# Side-chain swaps in a minibinder against a YhcH/YjgK/YiaL family protein

The target is a YhcH/YjgK/YiaL family protein from Bacillales.

Target sequence: MIYDKITNAGLYAFPNVRLMKAVADMSHNLHGEAAETNDFKKNSLLFTTVPKGEKRFEAHRKFIDIHVVLEGREYVEVSDVERLSDLTEYDPEHDIQFGDASAGHAFKGYLEPGYFLICFPEDTHLVGAHEQSEQTVRKIVYKIEA

Starting binder: GRVRRMKMTPDELDGLINQAMIRLVDELRAAGLTFQQAARLVREALETEGAAEIVRRSGIADSMEIEYNPETDEYDVTLEQ

All structures and binding effects described here are computed predictions, not measurements.

## 1. D26Y and F35H

Binder D26, on helix 1, forms a salt bridge with target R138. Binder F35, on helix 2, nestles among target L46, E71, T136, V137 and R138. The double variant is predicted to lose a great deal of affinity.

No reliable bound arrangement emerges. Removing a charge pair while making a well-packed ring more polar could explain this, though neither swap can be singled out.

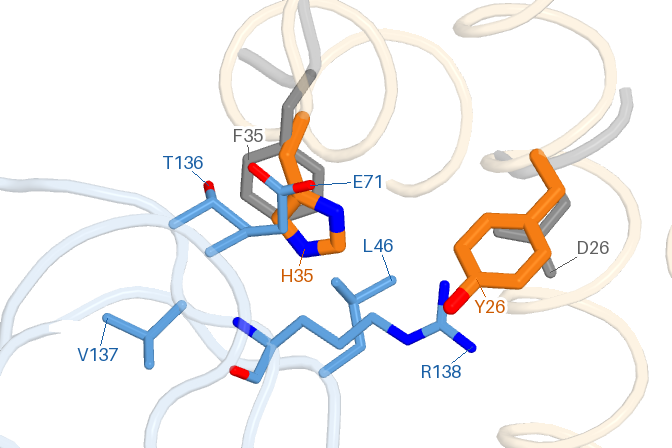
F35H and D26Y overlaid on the earlier pose, with old side chains gray, new ones orange, and target L46, E71, T136, V137 and R138 blue. Each close-up shows one of several predicted models, with close polar atoms joined by dashes; the text follows the consensus of the predictions, so the two can differ.

## 2. G15N and R43L

Binder G15, on helix 1, has no consistent partner, and R43, on helix 2, only grazes target T48. Once both swaps are in, predicted affinity is much higher.

N15 rests against target A34 and hydrogen bonds to target N43 and the S44 backbone. L43 meets the hydrophobic target residues L46 and F47. Either swap may help, and together they apparently outweigh losing the links from binder D11 and D26 to target H94 and R138. This becomes the running best.

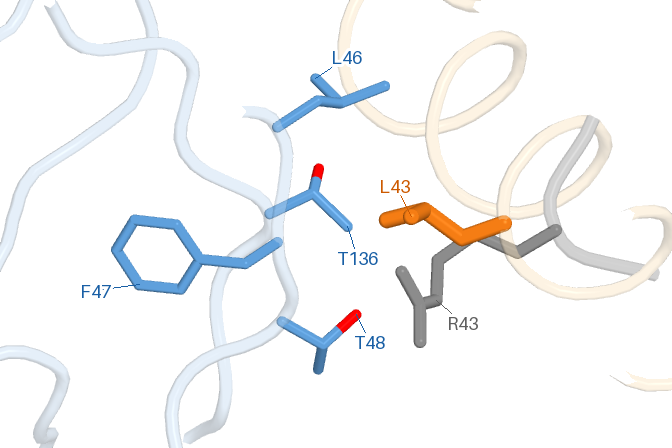
R43L beside target L46, F47, T48 and T136.

## 3. N18Q and F35L

Binder N18, on helix 1, hydrogen bonds to the target backbone at S44 and L46, while F35 fills its site beside target L46. Relative to the running best, these swaps sharply lower the modelled affinity.

The longer Q18 loses the bond to target S44, and the smaller L35 no longer reaches target L46 or V137. Both swaps preserve general chemistry, so the likely problem is shape.

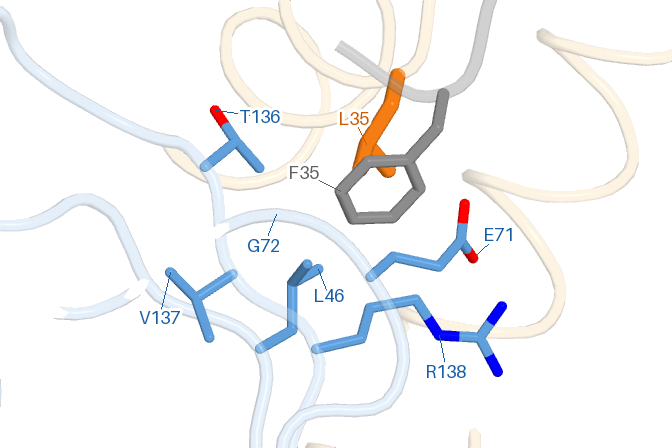
F35L among target L46, E71, T136, V137 and R138.

## 4. A39T

Binder A39, on helix 2, lies against target T136. Carrying A39T, the modelled complex appears less stable than the running best.

T39 adds contact with target L46, but binder L43 loses its own contact there, and binder Q36 loses its hydrogen bond to the target T136 backbone. The branched side chain may crowd its neighbors.

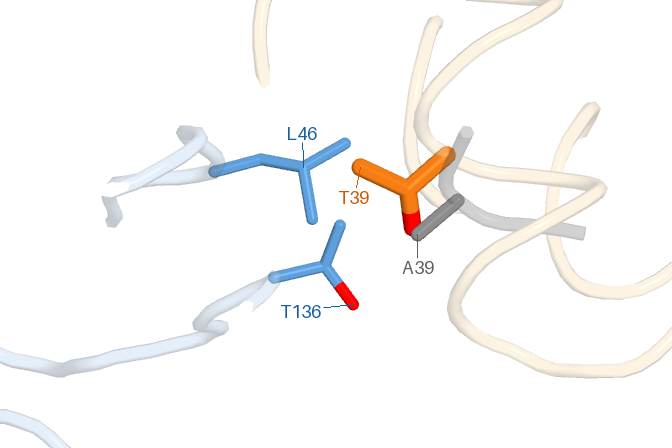
A39T with target L46 and T136.

## 5. D11T and L43Y

Binder D11, on helix 1, brushes target K41 and N43, while binder L43 leans on target L46 and F47. This variant is predicted to perform far worse than the running best.

T11 finds no lasting partner, Y43 trades target F47 for T48, and binder N15 loses its hold on target A34 and N43. The bulky ring might shift the binder, but removing an acid near target K41 could also matter.

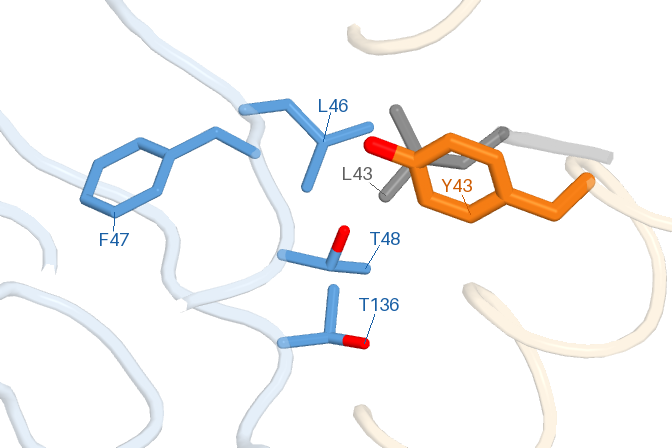
L43Y near target L46, F47 and T48.

## 6. Q36Y and A39T

Binder Q36 and A39, a turn apart on helix 2, both touch target T136, and Q36 hydrogen bonds to its backbone. Predicted binding improves over the running best.

Y36 lies against target T136 and hydrogen bonds to target E134, while T39 touches target L46 and T136. Since A39T alone is unfavorable, Q36Y makes the difference, perhaps because tyrosine doesn't rely on the backbone bond that threonine disrupts. Whether T39 helps beside Y36 is untested. Both swaps carry forward.

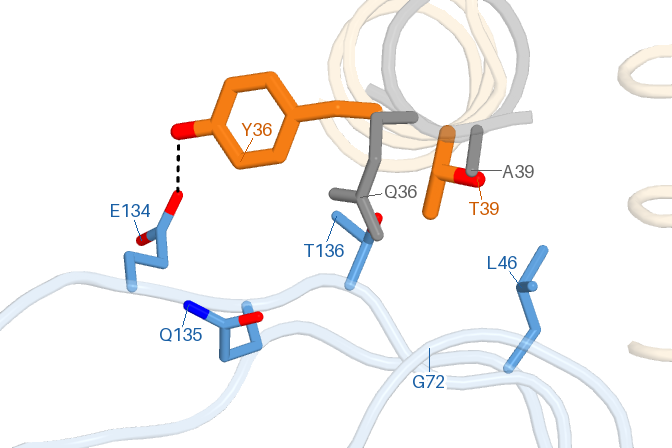
Q36Y and A39T with target L46, E134, Q135 and T136.

## 7. D26P and R29A

On binder helix 1, D26 now only skims target R138, while R29 forms a salt bridge with target E71. The variant suffers a large loss of predicted affinity.

Neither new residue keeps a target contact, and binder N18 loses its bond to target S44. Proline probably distorts the helix, and alanine cannot replace the salt bridge, but their shares are unknown.

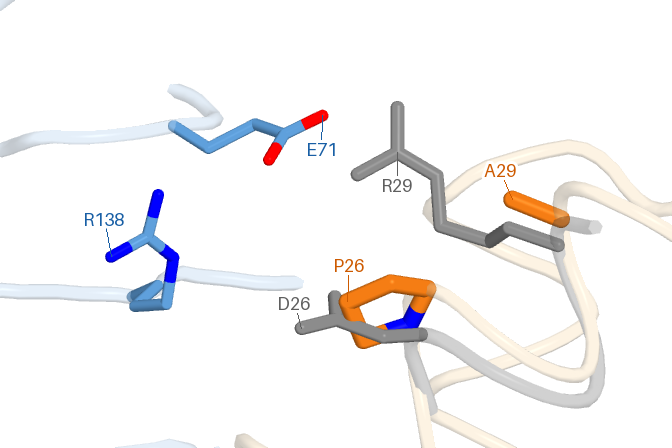
R29A and D26P with target E71 and R138.

## 8. I22T

Binder I22, on helix 1, rests against target R138. With I22T in the sequence, expected affinity is about unchanged.

The smaller, more polar T22 hardly reaches R138, suggesting that this contact contributes little. The running best keeps I22.

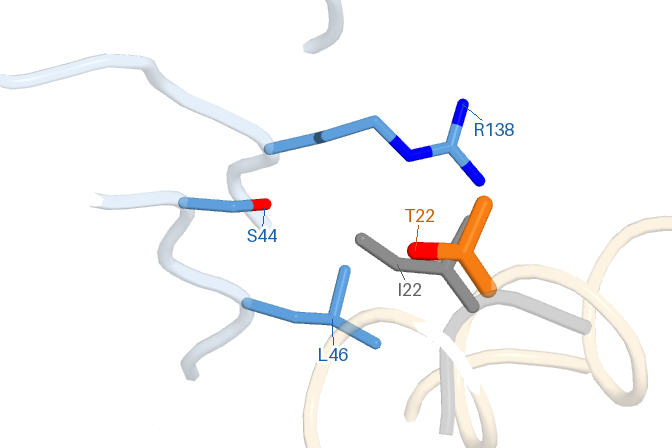
I22T near target S44, L46 and R138.

## 9. R40T

Binder R40, on helix 2, lies along target E134 and T136 and forms a salt bridge with E134. Relative to the running best, R40T lowers the computed affinity.

T40 retains only a glancing contact with target T136. A short, neutral side chain presumably lacks the reach and charge to engage the glutamate.

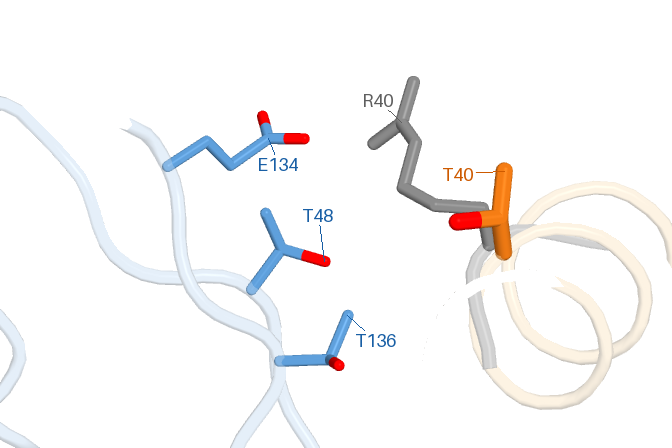
R40T with target T48, E134 and T136.

## 10. N15Y

Binder N15 touches target A34 and hydrogen bonds to target N43 and the S44 backbone. With N15Y, the modelled complex looks much less stable than the running best.

Y15 bonds to the backbone of target A34 but gives up both original hydrogen bonds, and binder N18 also loses its bond to target S44. A compact amide seems to suit this strand better than a long ring.

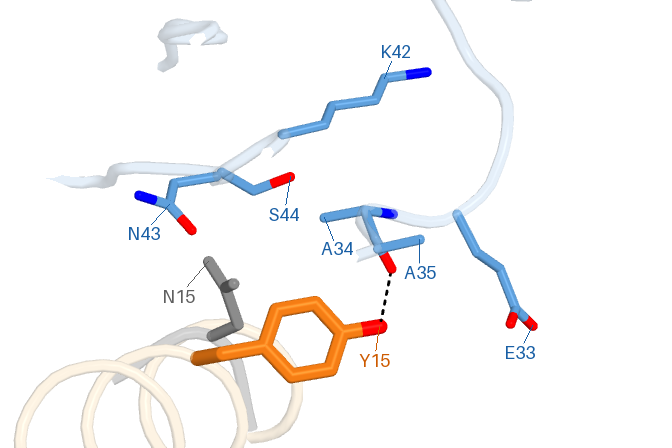
N15Y beside target A34, N43 and S44.

## 11. M21W and F35D

Binder M21, on helix 1, and F35 both touch target L46, with F35 also spanning target E71 and T136 through R138. Predicted binding deteriorates severely versus the running best.

The prediction settles on no trustworthy complex. Aspartate would put a negative charge in a packed site near target E71, and tryptophan may be too large beside L46. Either could be responsible.

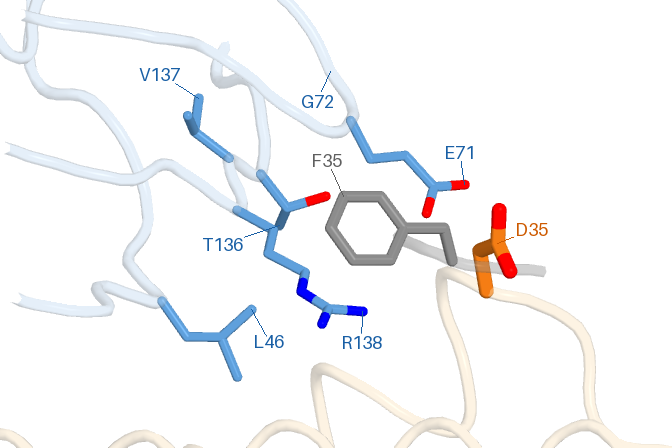
F35D overlaid on the earlier pose, with target L46, E71, T136, V137 and R138.

## 12. F35Y and T39I

Binder F35 and T39 share target L46 and T136 as partners. Against the target, this variant is expected to perform far worse than the running best.

Again, there is no dependable complex to inspect. Both swaps add bulk, so a snug site may be overfilled, or the tyrosine hydroxyl may be buried without a partner.

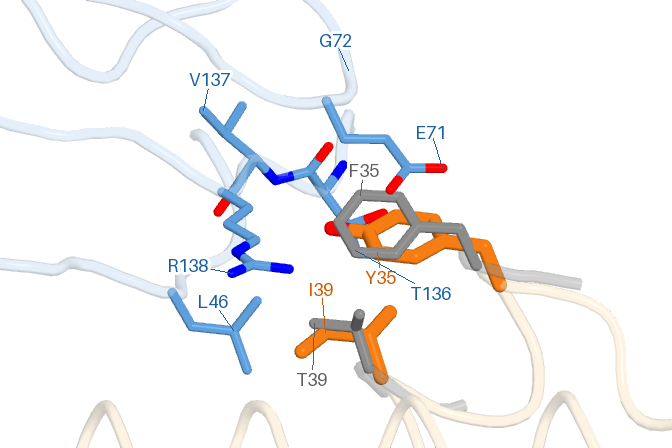
F35Y and T39I overlaid on the earlier pose, with target L46, E71, T136, V137 and R138.

## 13. V25E

Binder V25, on helix 1, makes only faint contact with target L46. The V25E variant is predicted to lose affinity heavily.

E25 reaches L46, and both it and binder D26 form salt bridges with target R138. However, binder N18 loses its bond to target S44, and N15 leaves target A34. Those losses, plus the cost of stripping water from a charge beside leucine, probably outweigh the new pairs.

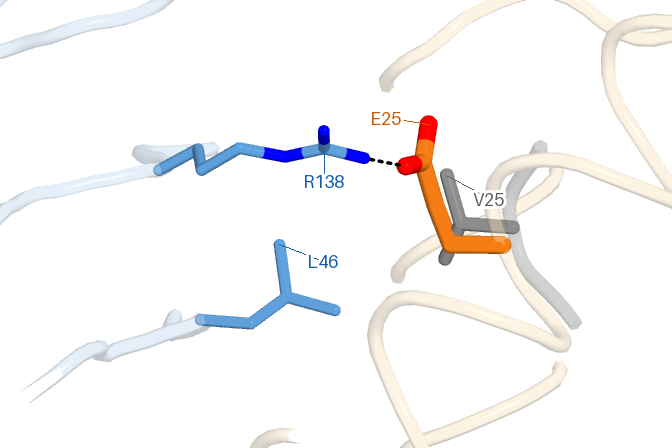
V25E with target L46 and R138.

## 14. M21K

Binder M21 makes hydrophobic contact with target L46. Once M21K is in place, computed affinity is far lower.

K21 still touches L46 and hydrogen bonds to its backbone, but binder F35 loses target R138, and binder R40 packs less well. One hydrogen bond likely cannot pay for partly burying a charge.

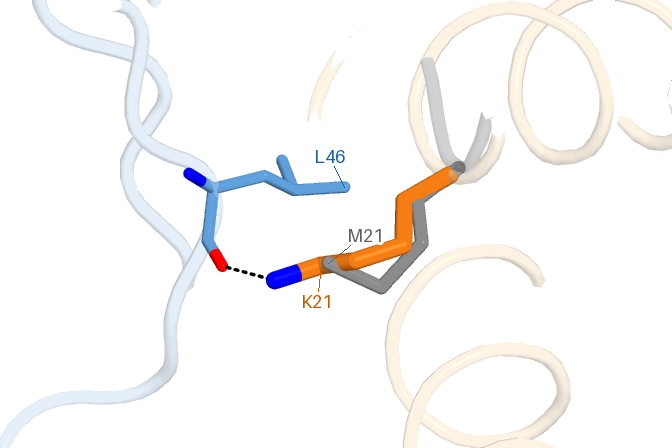
M21K beside target L46.

## 15. D73N

Binder D73, on strand 3, sits near target E93, another negative charge. D73N neither raises nor lowers predicted affinity appreciably.

N73 hydrogen bonds to E93, which looks favorable, so the contacts don't explain the flat result. The running best keeps D73.

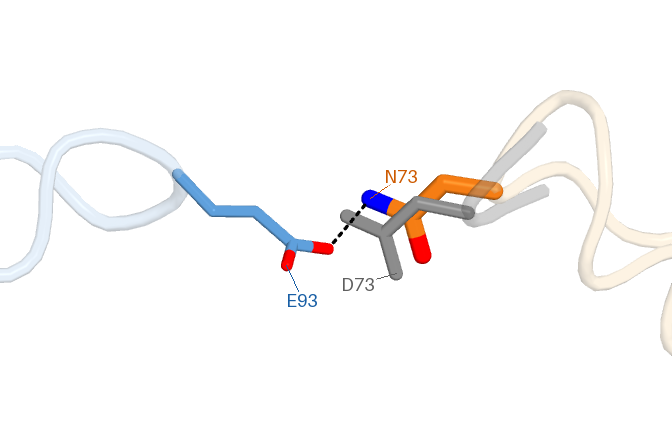
D73N with target E93.

## 16. R40K

Binder R40 pairs with target E134 and touches target T136. Carrying R40K, the modelled complex appears more stable than the running best.

K40 preserves both the salt bridge and the T136 contact. Together with R40T, this suggests a preference for a long, positive side chain, though the contacts don't show why lysine beats arginine. The swap is kept.

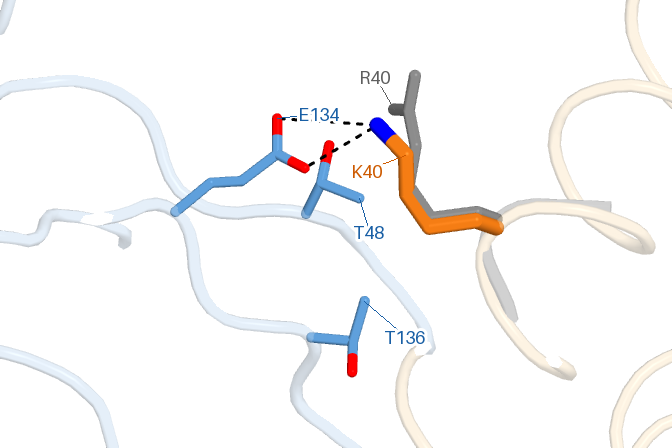
R40K with target T48, E134 and T136.

## What this target wants from a binder

The best design overall is variant 16, which carries G15N, Q36Y, A39T, R40K and R43L and is predicted to bind far better than the start.

Final binder: GRVRRMKMTPDELDNLINQAMIRLVDELRAAGLTFYQATKLVLEALETEGAAEIVRRSGIADSMEIEYNPETDEYDVTLEQ

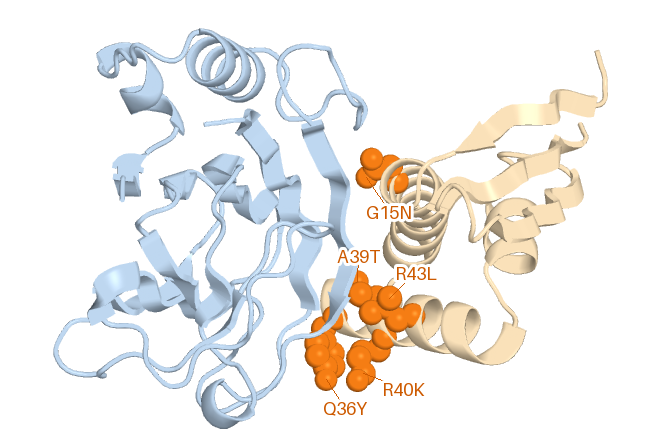
The final complex, with the target pale blue, the binder pale orange and changed side chains as orange spheres.

The predictions favor a hydrophobic center, with binder M21 and F35 against target L46 and binder L43 against target F47. Every variant replacing F35 fares far worse, although each includes a second swap.

Around that center, they favor short amides at binder positions 15 and 18 to bond with the target backbone at S44. They also favor tyrosine at 36 when threonine occupies 39, and long, positive side chains at 29 and 40, facing target E71 and E134. Binder positions 22 and 73 tolerate the swaps tried.

On the binder, the predictions disfavor lysine at 21, glutamate at 25 and a large ring at 15. Paired swaps also cast doubt on proline in helix 1 and extra bulk at 35, 39 or 43. Beside target L46, uncharged side chains are favored even when a charged one would add a hydrogen bond or salt bridge.